# Reshaping a nanobody against a CdiI immunity protein

Our target was a CdiI immunity protein domain-containing protein from Actinomycetes: MGVSSVALLDQWEQVIDFVEDSYHDNIDEYMYDLSVRDGIERRLARGAEPPWVAERLAELDARFRALLLPEPVRDDRPWWQAHIPAYAGADLAASLQVWYGVTVEVR

Our starting binder was this nanobody: QVQLAESGGGLVQPGGSLRLSCSASGGIDDIYSMGWYRQAPGKQRELVASIFIGDYPFTNYADSVKGRFTISRDNVEKRVYLEMNNLKPEDTAVYYCNAKERRIDYWGQGTQVTVSS

The predicted pose of the binder on its target:
């Protein structure tokens, strides 16, 4: 049984909540959580979703983008992978320093 | 439980090449990442390269291997490869395959890579 669009959007909102609350895991876990957004992108590419899915996604994406640093750490990747949070818990912040050489606020 | 099997290690001269392979078996449906770590005598285990499974694959490399090593995977099977080119004595280490589930790491037994003339 596949995961519904509602369930994916709810999962994406939960990831955004975790980031807003100073995401506490390391970068590997963070990338796993971001993969929910990959799944939503794939569903939209199929073109079978009602308009409210894109509307809710746009609201969630705006909320998430506001939590990210404006300069990407990677190019040629989707924006949710290419940017990193402006603040994080200790584990993610340490991981970001190791992987990208970037210091973010530990909150 | 996930089992990892490595192959491809060995002895090679500086400037040479090796290809490591790792396959995952068992309860592999929840693995989201695979990669390679290495540990030289008297040093801590360090990341060499990793690849995240998904629609937008994400790879990362230790600075010391960028441009020389390439990680790749077979999407149908949970199998990863490490192509190691222009090998240096500093690359001498035991190389470990790693696979990740949510907050769980699995490790292979390790395969020795020795770069010496």
């Amino acid at each position: 049984m596949g995961v519904s669009s509602v369930a994916l959007l709810d999962q994406w909102e939960q990831v955004i909540d975790f980031v807003e609350d100073s995401y506490h895991d390391n970068i590997d876990e963070y990338m796993y959580d971001l993969s929910v957004r990959d799944g939503i992108e794939r569903r939209l590419a199929r073109g079978a979703e009602p308009p409210w899915v894109a509307e809710r996604l746009a609201e969630l994406d705006a909320r998430f983008r506001a939590l990210l640093l404006p300069e990407p750490v990677r190019d040629d990747r989707p924006w949710w992978q290419a940017h990193i949070p402006a603040y994080a818990g200790a584990d993610l912040a340490a991981s970001l320093q190791v992987w990208y050489g970037v210091t973010v606020e530990v909150r | 439980q996930v089992q990892l099997a490595e192959s491809g290690g060995g002895l090679v001269q500086p400037g040479g090449s090796l290809r490591l392979s790792c396959s995952a078996s068992g309860g592999i449906d929840d693995i989201y990442s695979m990669g390679w770590y290495r540990q030289a005598p008297g040093k801590q285990r360090e990341l060499v390269a990793s690849i995240f499974i998904g629609d937008y694959p994400f790879t990362n490399y230790a600075d010391s291997v960028k441009g020389r090593f390439t990680i790749s995977r077979d999407n149908v099977e949970k199998r990863v490869y490490l192509e190691m080119n222009n090998l240096k004595p500093e690359d001498t280490a035991v190389y470990y395959c790693n696979a990740k589930e949510r907050r769980i790491d699995y490790w292979g037994q390790g395969t020795q890579v020795t770069v010496s003339s």

The site was largely helical, with acidic Asp28, Glu29, Asp33 and Asp38 among hydrophobic Met31, Tyr32 and Trp99. Loops contributed Asp25, Arg74 and Arg77. Numbering is sequential along each chain, without an antibody scheme, and both chains had a Tyr32.

All the structures and binding changes here were computed, and none was measured. Each trial was compared with the baseline, the best design up to then.

## Y32R

We began in CDR1, where the binder's Tyr32 rested against target Asp28 and Tyr32 and hydrogen-bonded to Glu29. With arginine, computed binding went down sharply, and no reliable complex emerged. A positive charge near those acids was apparently not enough to replace the ring.

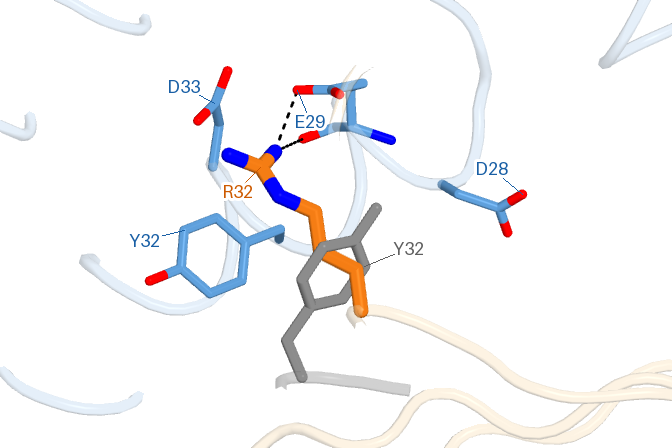
Y32R beside target Asp28, Glu29, Tyr32 and Asp33, with the old side chain gray, the new one orange and target residues blue. These views use one predicted model apiece and draw its polar contacts as dashes; some don't hold up in repeat predictions, and the text doesn't count them.

## Y32M

Next, methionine replaced that tyrosine and its hydrogen bond to target Glu29. The modelled interaction got weaker. Methionine lay against target Asp28, Glu29 and Tyr32, but the hydrogen bond was gone, which may have mattered in this setting.

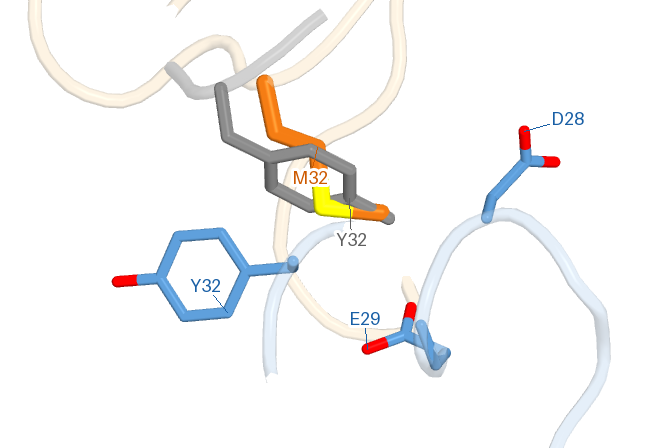
Y32M with target Asp28, Glu29 and Tyr32.

## Y32H

Histidine offered a smaller polar ring where tyrosine had met target Asp28, Glu29 and Tyr32. This was predicted to be very damaging. The binder's placement became uncertain, so we can only guess that histidine lacked the reach.

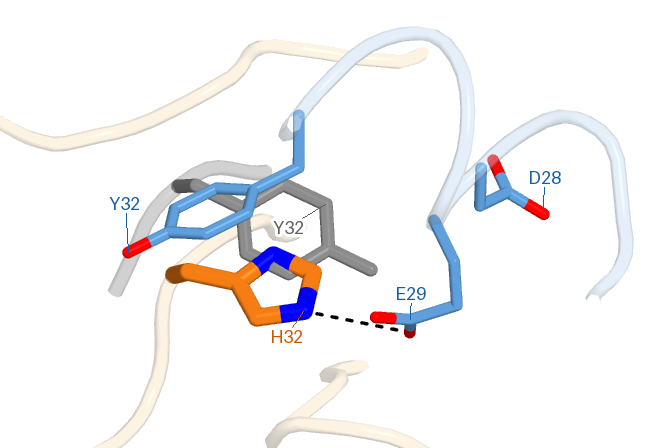
Y32H near target Asp28, Glu29 and Tyr32.

## Y56R

In CDR2, the binder's Tyr56 touched target Asp38, Glu41, Pro78 and Trp80, with a backbone hydrogen bond to Gln81. Arginine was predicted to be tolerated, with no clear gain, so the baseline stood. It formed a salt bridge with target Asp38 and a backbone hydrogen bond to Arg77, perhaps offsetting the lost packing.

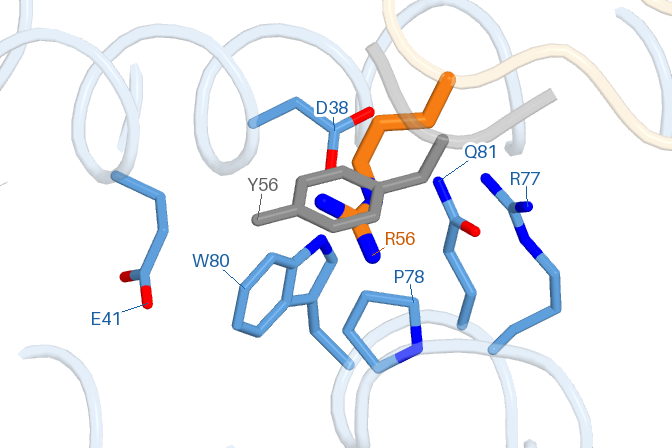
Y56R among target Asp38, Glu41, Arg77, Pro78, Trp80 and Gln81.

## P57L

Next door, the binder's Pro57 only grazed target Arg77. With leucine, computed binding went far down, leaving no trustworthy structure. So slight a contact cannot explain that; proline's rigid backbone may have been shaping CDR2.

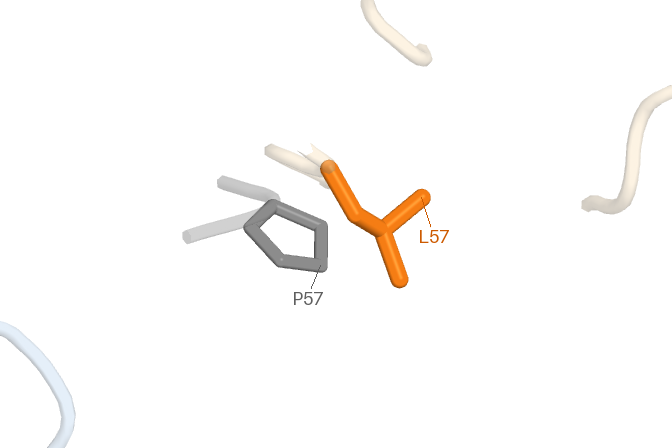
P57L, with no target residue close enough to be drawn.

## F52V/D55Y

Here two CDR2 residues changed: Phe52, which leaned on target Asp28 and Met31, and Asp55, which formed a salt bridge with target Arg42. The modelled interaction got much weaker. Without a dependable complex, we could not apportion the loss.

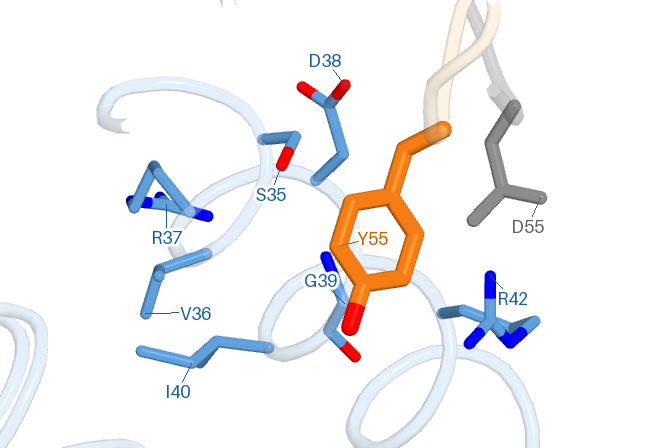
D55Y, with the variant laid onto the earlier design's pose, near target Ser35, Asp38, Gly39 and Arg42.

## Y32V/S50T

This trial replaced the binder's Tyr32, which met target Asp28, Glu29 and Tyr32, and Ser50 in CDR2, which just brushed target Trp99. The pair was predicted to be severely damaging, and its position on the target was unresolved. Valine may have been too short, though threonine could also have contributed.

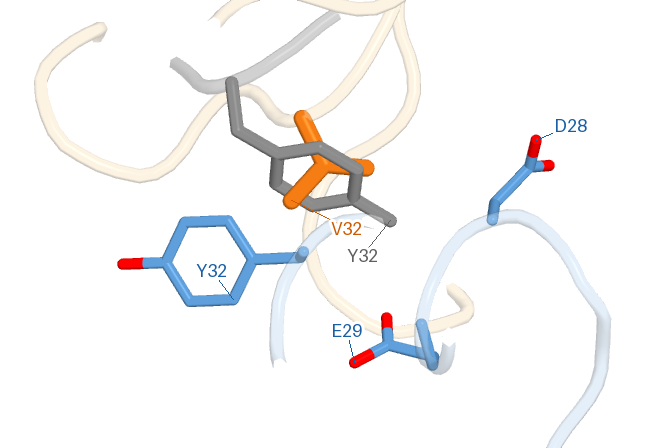
Y32V beside target Asp28, Glu29 and Tyr32.

## Y56N/R103H

The binder's Tyr56, lying across target Asp38, Glu41, Pro78 and Trp80, became asparagine. Arg103 in CDR3, salt-bridged to target Asp25 and touching Glu29, became histidine. Computed binding went up, and this became the baseline.

Asn56 made a backbone hydrogen bond to target Arg77, while His103 hydrogen-bonded to Asp25 and kept the Glu29 contacts. Compact polar residues may have fitted more easily, but neither change was tested alone.

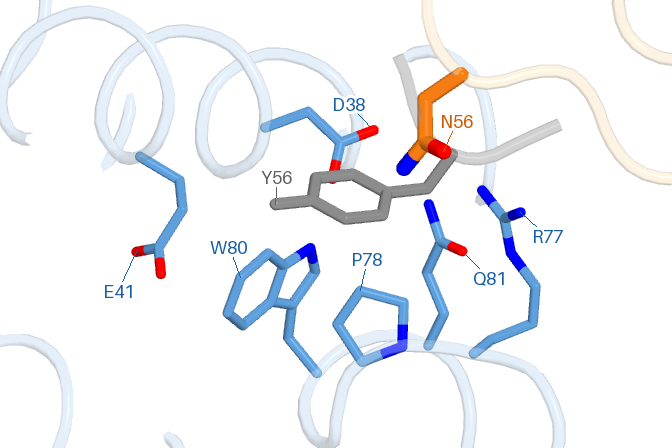
Y56N with target Asp38, Glu41, Arg77, Pro78, Trp80 and Gln81.

## Y32M/T59V

Methionine again replaced the binder's Tyr32, hydrogen-bonded to target Glu29. Valine replaced Thr59 in CDR2, whose backbone bonded to target Arg74. The modelled interaction got far weaker, with no credible arrangement to inspect. Both changes removed a hydroxyl, but their effects could not be separated.

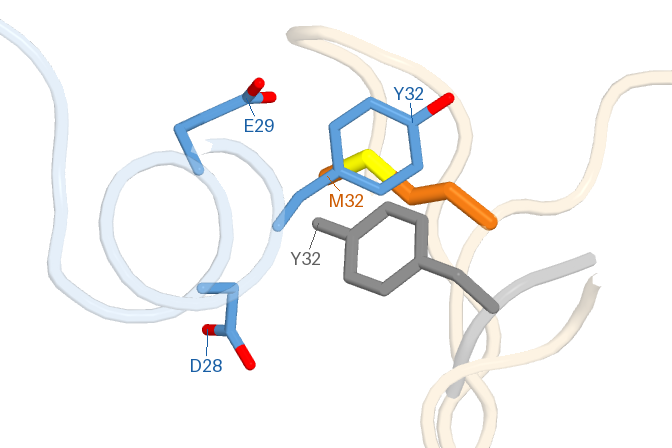
Y32M near target Asp28, Glu29 and Tyr32.

## Y32E/R102N

The binder's Tyr32, beside target Asp28 and Glu29, changed together with Arg102 in CDR3, which formed salt bridges with target Glu29 and Asp33. Computed binding went down steeply, and the complex was poorly defined. Adding an acid while removing a positive charge probably clashed with this acidic patch.

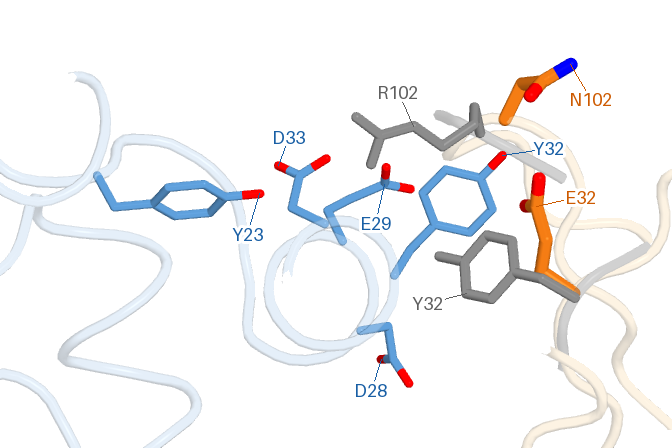
R102N and Y32E, with the variant laid onto the earlier design's pose, near target Tyr23, Asp28, Glu29, Tyr32 and Asp33.

## Y32M with Asn56 and His103 in place

Now methionine was tried alone on this baseline, where the binder's Tyr32 still hydrogen-bonded to target Glu29. It was predicted to be highly damaging. Methionine touched target Asp28, Glu29 and Tyr32, and the binder's Ser33 gained a hydrogen bond to Asp28. However, both position 32 and Arg102 lost a hydrogen bond to Glu29, possibly loosening that patch.

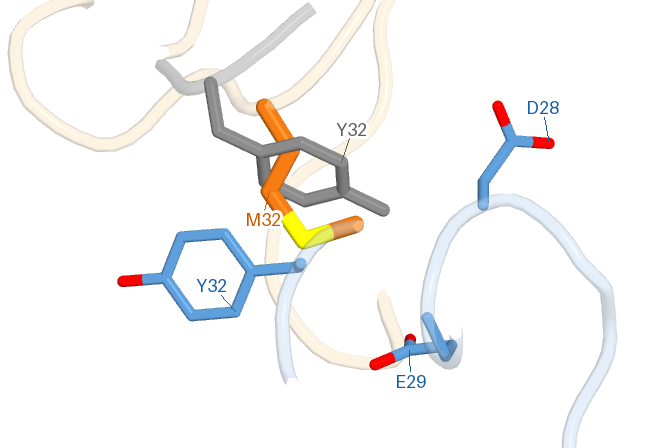
Y32M against target Asp28, Glu29 and Tyr32.

## F52V

In this baseline, the binder's Phe52 touched only target Met31. With valine, computed binding stayed about level, and the change was not kept. Valine met target Asp28 and Tyr32, and the binder's Ser33 bonded to Asp28, while CDR3 lost backbone hydrogen bonds with Glu29. Gains and losses seemed to cancel.

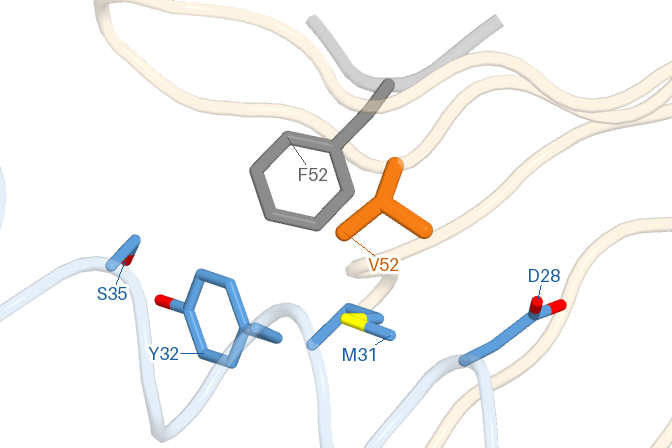
F52V with target Asp28, Met31, Tyr32 and Ser35.

## Y32M/D55Y/T59V

This trial changed the binder's Tyr32, Asp55 and Thr59, which held target Glu29, Arg42 and Arg74 respectively. The modelled interaction got much weaker. Tyr55 reached target Asp38, Gly39 and Arg42 without a salt bridge, and Val59 kept the backbone bond to Arg74. Met32 again lacked the Glu29 hydrogen bond, and its showing alone on this baseline suggests it could account for the drop.

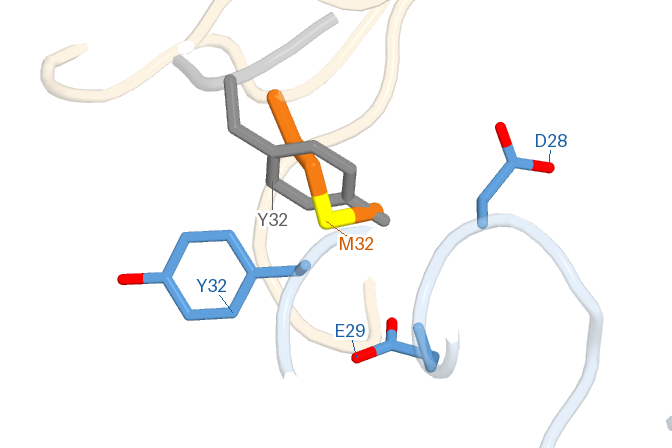
Y32M alongside target Asp28, Glu29 and Tyr32.

## F52V/D55Y/F58L

These changes all fell in CDR2. Phe52 had touched target Met31, Asp55 had paired with Arg42, and Phe58 had rested on Met31 and Arg77. The combination was predicted to be advantageous and became the baseline.

Val52 nestled against target Asp28, Met31 and Tyr32. Tyr55 spread over Ser35, Val36, Asp38 and Gly39, with a backbone hydrogen bond to Ser35, while Leu58 met Met31, Arg74, Arg77 and Gln81. Smaller residues may have let the loop settle and lay its new ring along the helix, though the credit belongs to the set. Meanwhile, the binder's Tyr32 lost its hydrogen bond to target Glu29.

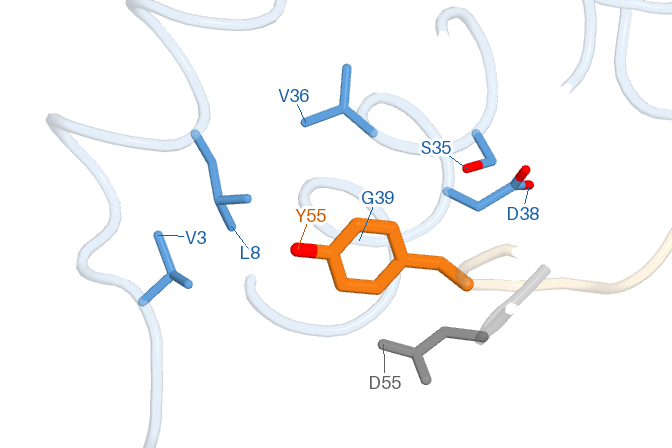
D55Y, with the old binder laid onto the new pose, near target Leu8, Ser35, Val36, Asp38 and Gly39.

## Y32M with Val52, Tyr55 and Leu58 in place

The binder's Tyr32 now simply rested against target Asp28, Glu29 and Tyr32. With methionine, the modelled interaction got stronger, and the change was carried forward.

Met32 touched target Glu29 and Tyr32. Elsewhere, the binder's Ser50 gained a hydrogen bond to Asp28, Val52 reached Trp99, and Arg102 bonded to Tyr23. Why the reversal? Plausibly, tyrosine no longer had a hydrogen bond to lose, and a flexible replacement let its neighbours settle.

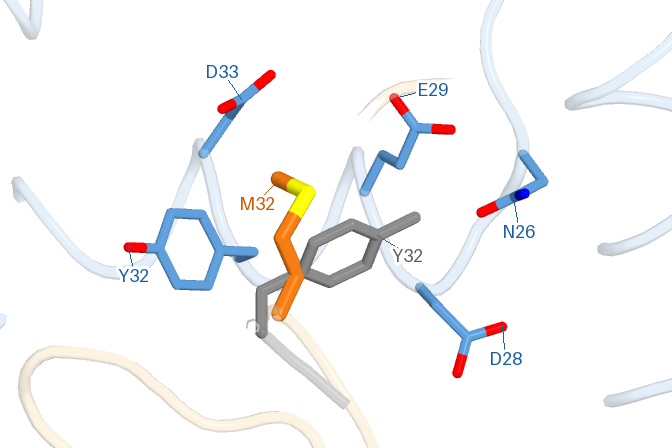
Y32M among target Asn26, Asp28, Glu29, Tyr32 and Asp33.

## S50P

Proline then replaced the binder's Ser50, newly hydrogen-bonded to target Asp28. It was predicted to be tolerated, without a clear advantage, so serine stayed. Proline leaned on target Trp99, and the binder's Asn60 bonded to that residue's backbone. This may have balanced losing the Asp28 bond and some contacts from the binder's Tyr55 and Leu58.

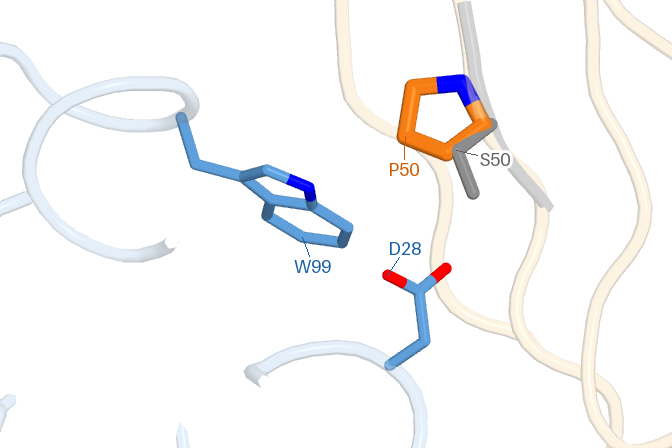
S50P with target Asp28 and Trp99.

## Y55L/L58V/R102E

The binder's Tyr55 covered target Leu8 and the helix around Ser35, and Leu58 touched Met31, Trp99 and their neighbours. Arg102 formed salt bridges with target Asp25, Glu29 and Asp33. When all three changed, computed binding went down heavily, and no convincing complex remained. Glutamate facing those acids was a likely culprit, although trimming the other side chains may also have cost packing.

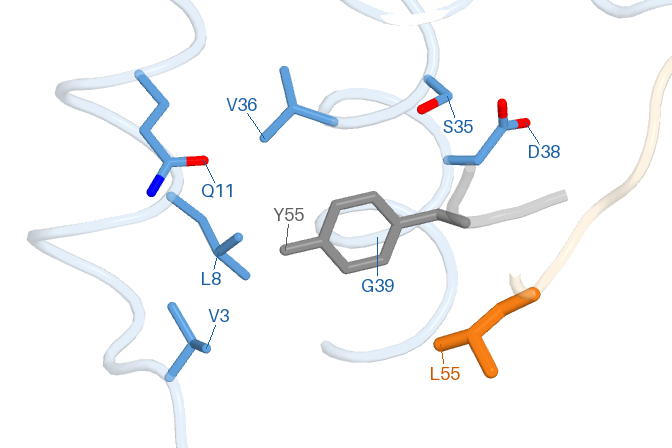
Y55L, with the variant laid onto the earlier design's pose, near target Leu8, Ser35, Val36, Asp38 and Gly39.

## What this target wants from a binder

The best design carried Y32M/F52V/D55Y/Y56N/F58L/R103H, with a confidently modelled interface and predicted binding far above the start: QVQLAESGGGLVQPGGSLRLSCSASGGIDDIMSMGWYRQAPGKQRELVASIVIGYNPLTNYADSVKGRFTISRDNVEKRVYLEMNNLKPEDTAVYYCNAKERHIDYWGQGTQVTVSS

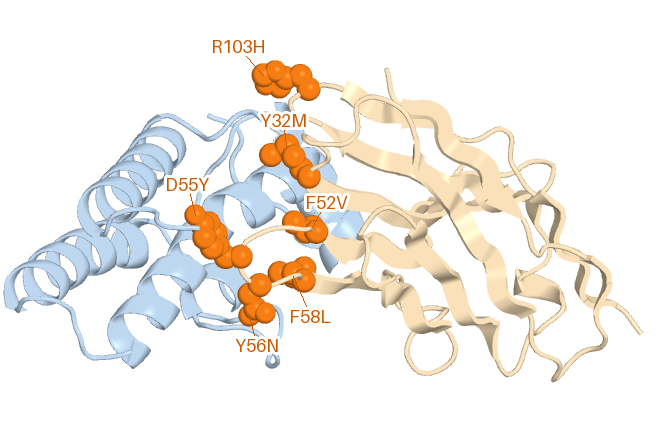
The final complex, with the target pale blue, the binder pale orange and side chains that differ from the start as orange spheres.

The predictions favor a CDR2 with compact hydrophobic residues at 52 and 58 against target Met31 and Trp99, together with tyrosine at 55 along the Ser35 to Gly39 helix. The binder's Asn56, Pro57 and Thr59 supplied backbone hydrogen bonds to target Arg77 and Arg74, and the proline appears worth keeping.

Facing the target's acids, they favor positive Arg102, hydrogen-bonding His103 and small polar Ser33, with either serine or proline at 50. They argue against adding acids or removing Arg102 there, although those changes were only tried in combinations.

At binder position 32, the predictions favor tyrosine while it hydrogen-bonds to target Glu29, and methionine only once CDR2 has been reshaped. Arginine and histidine fared poorly there in the starting design, so are best avoided in that setting.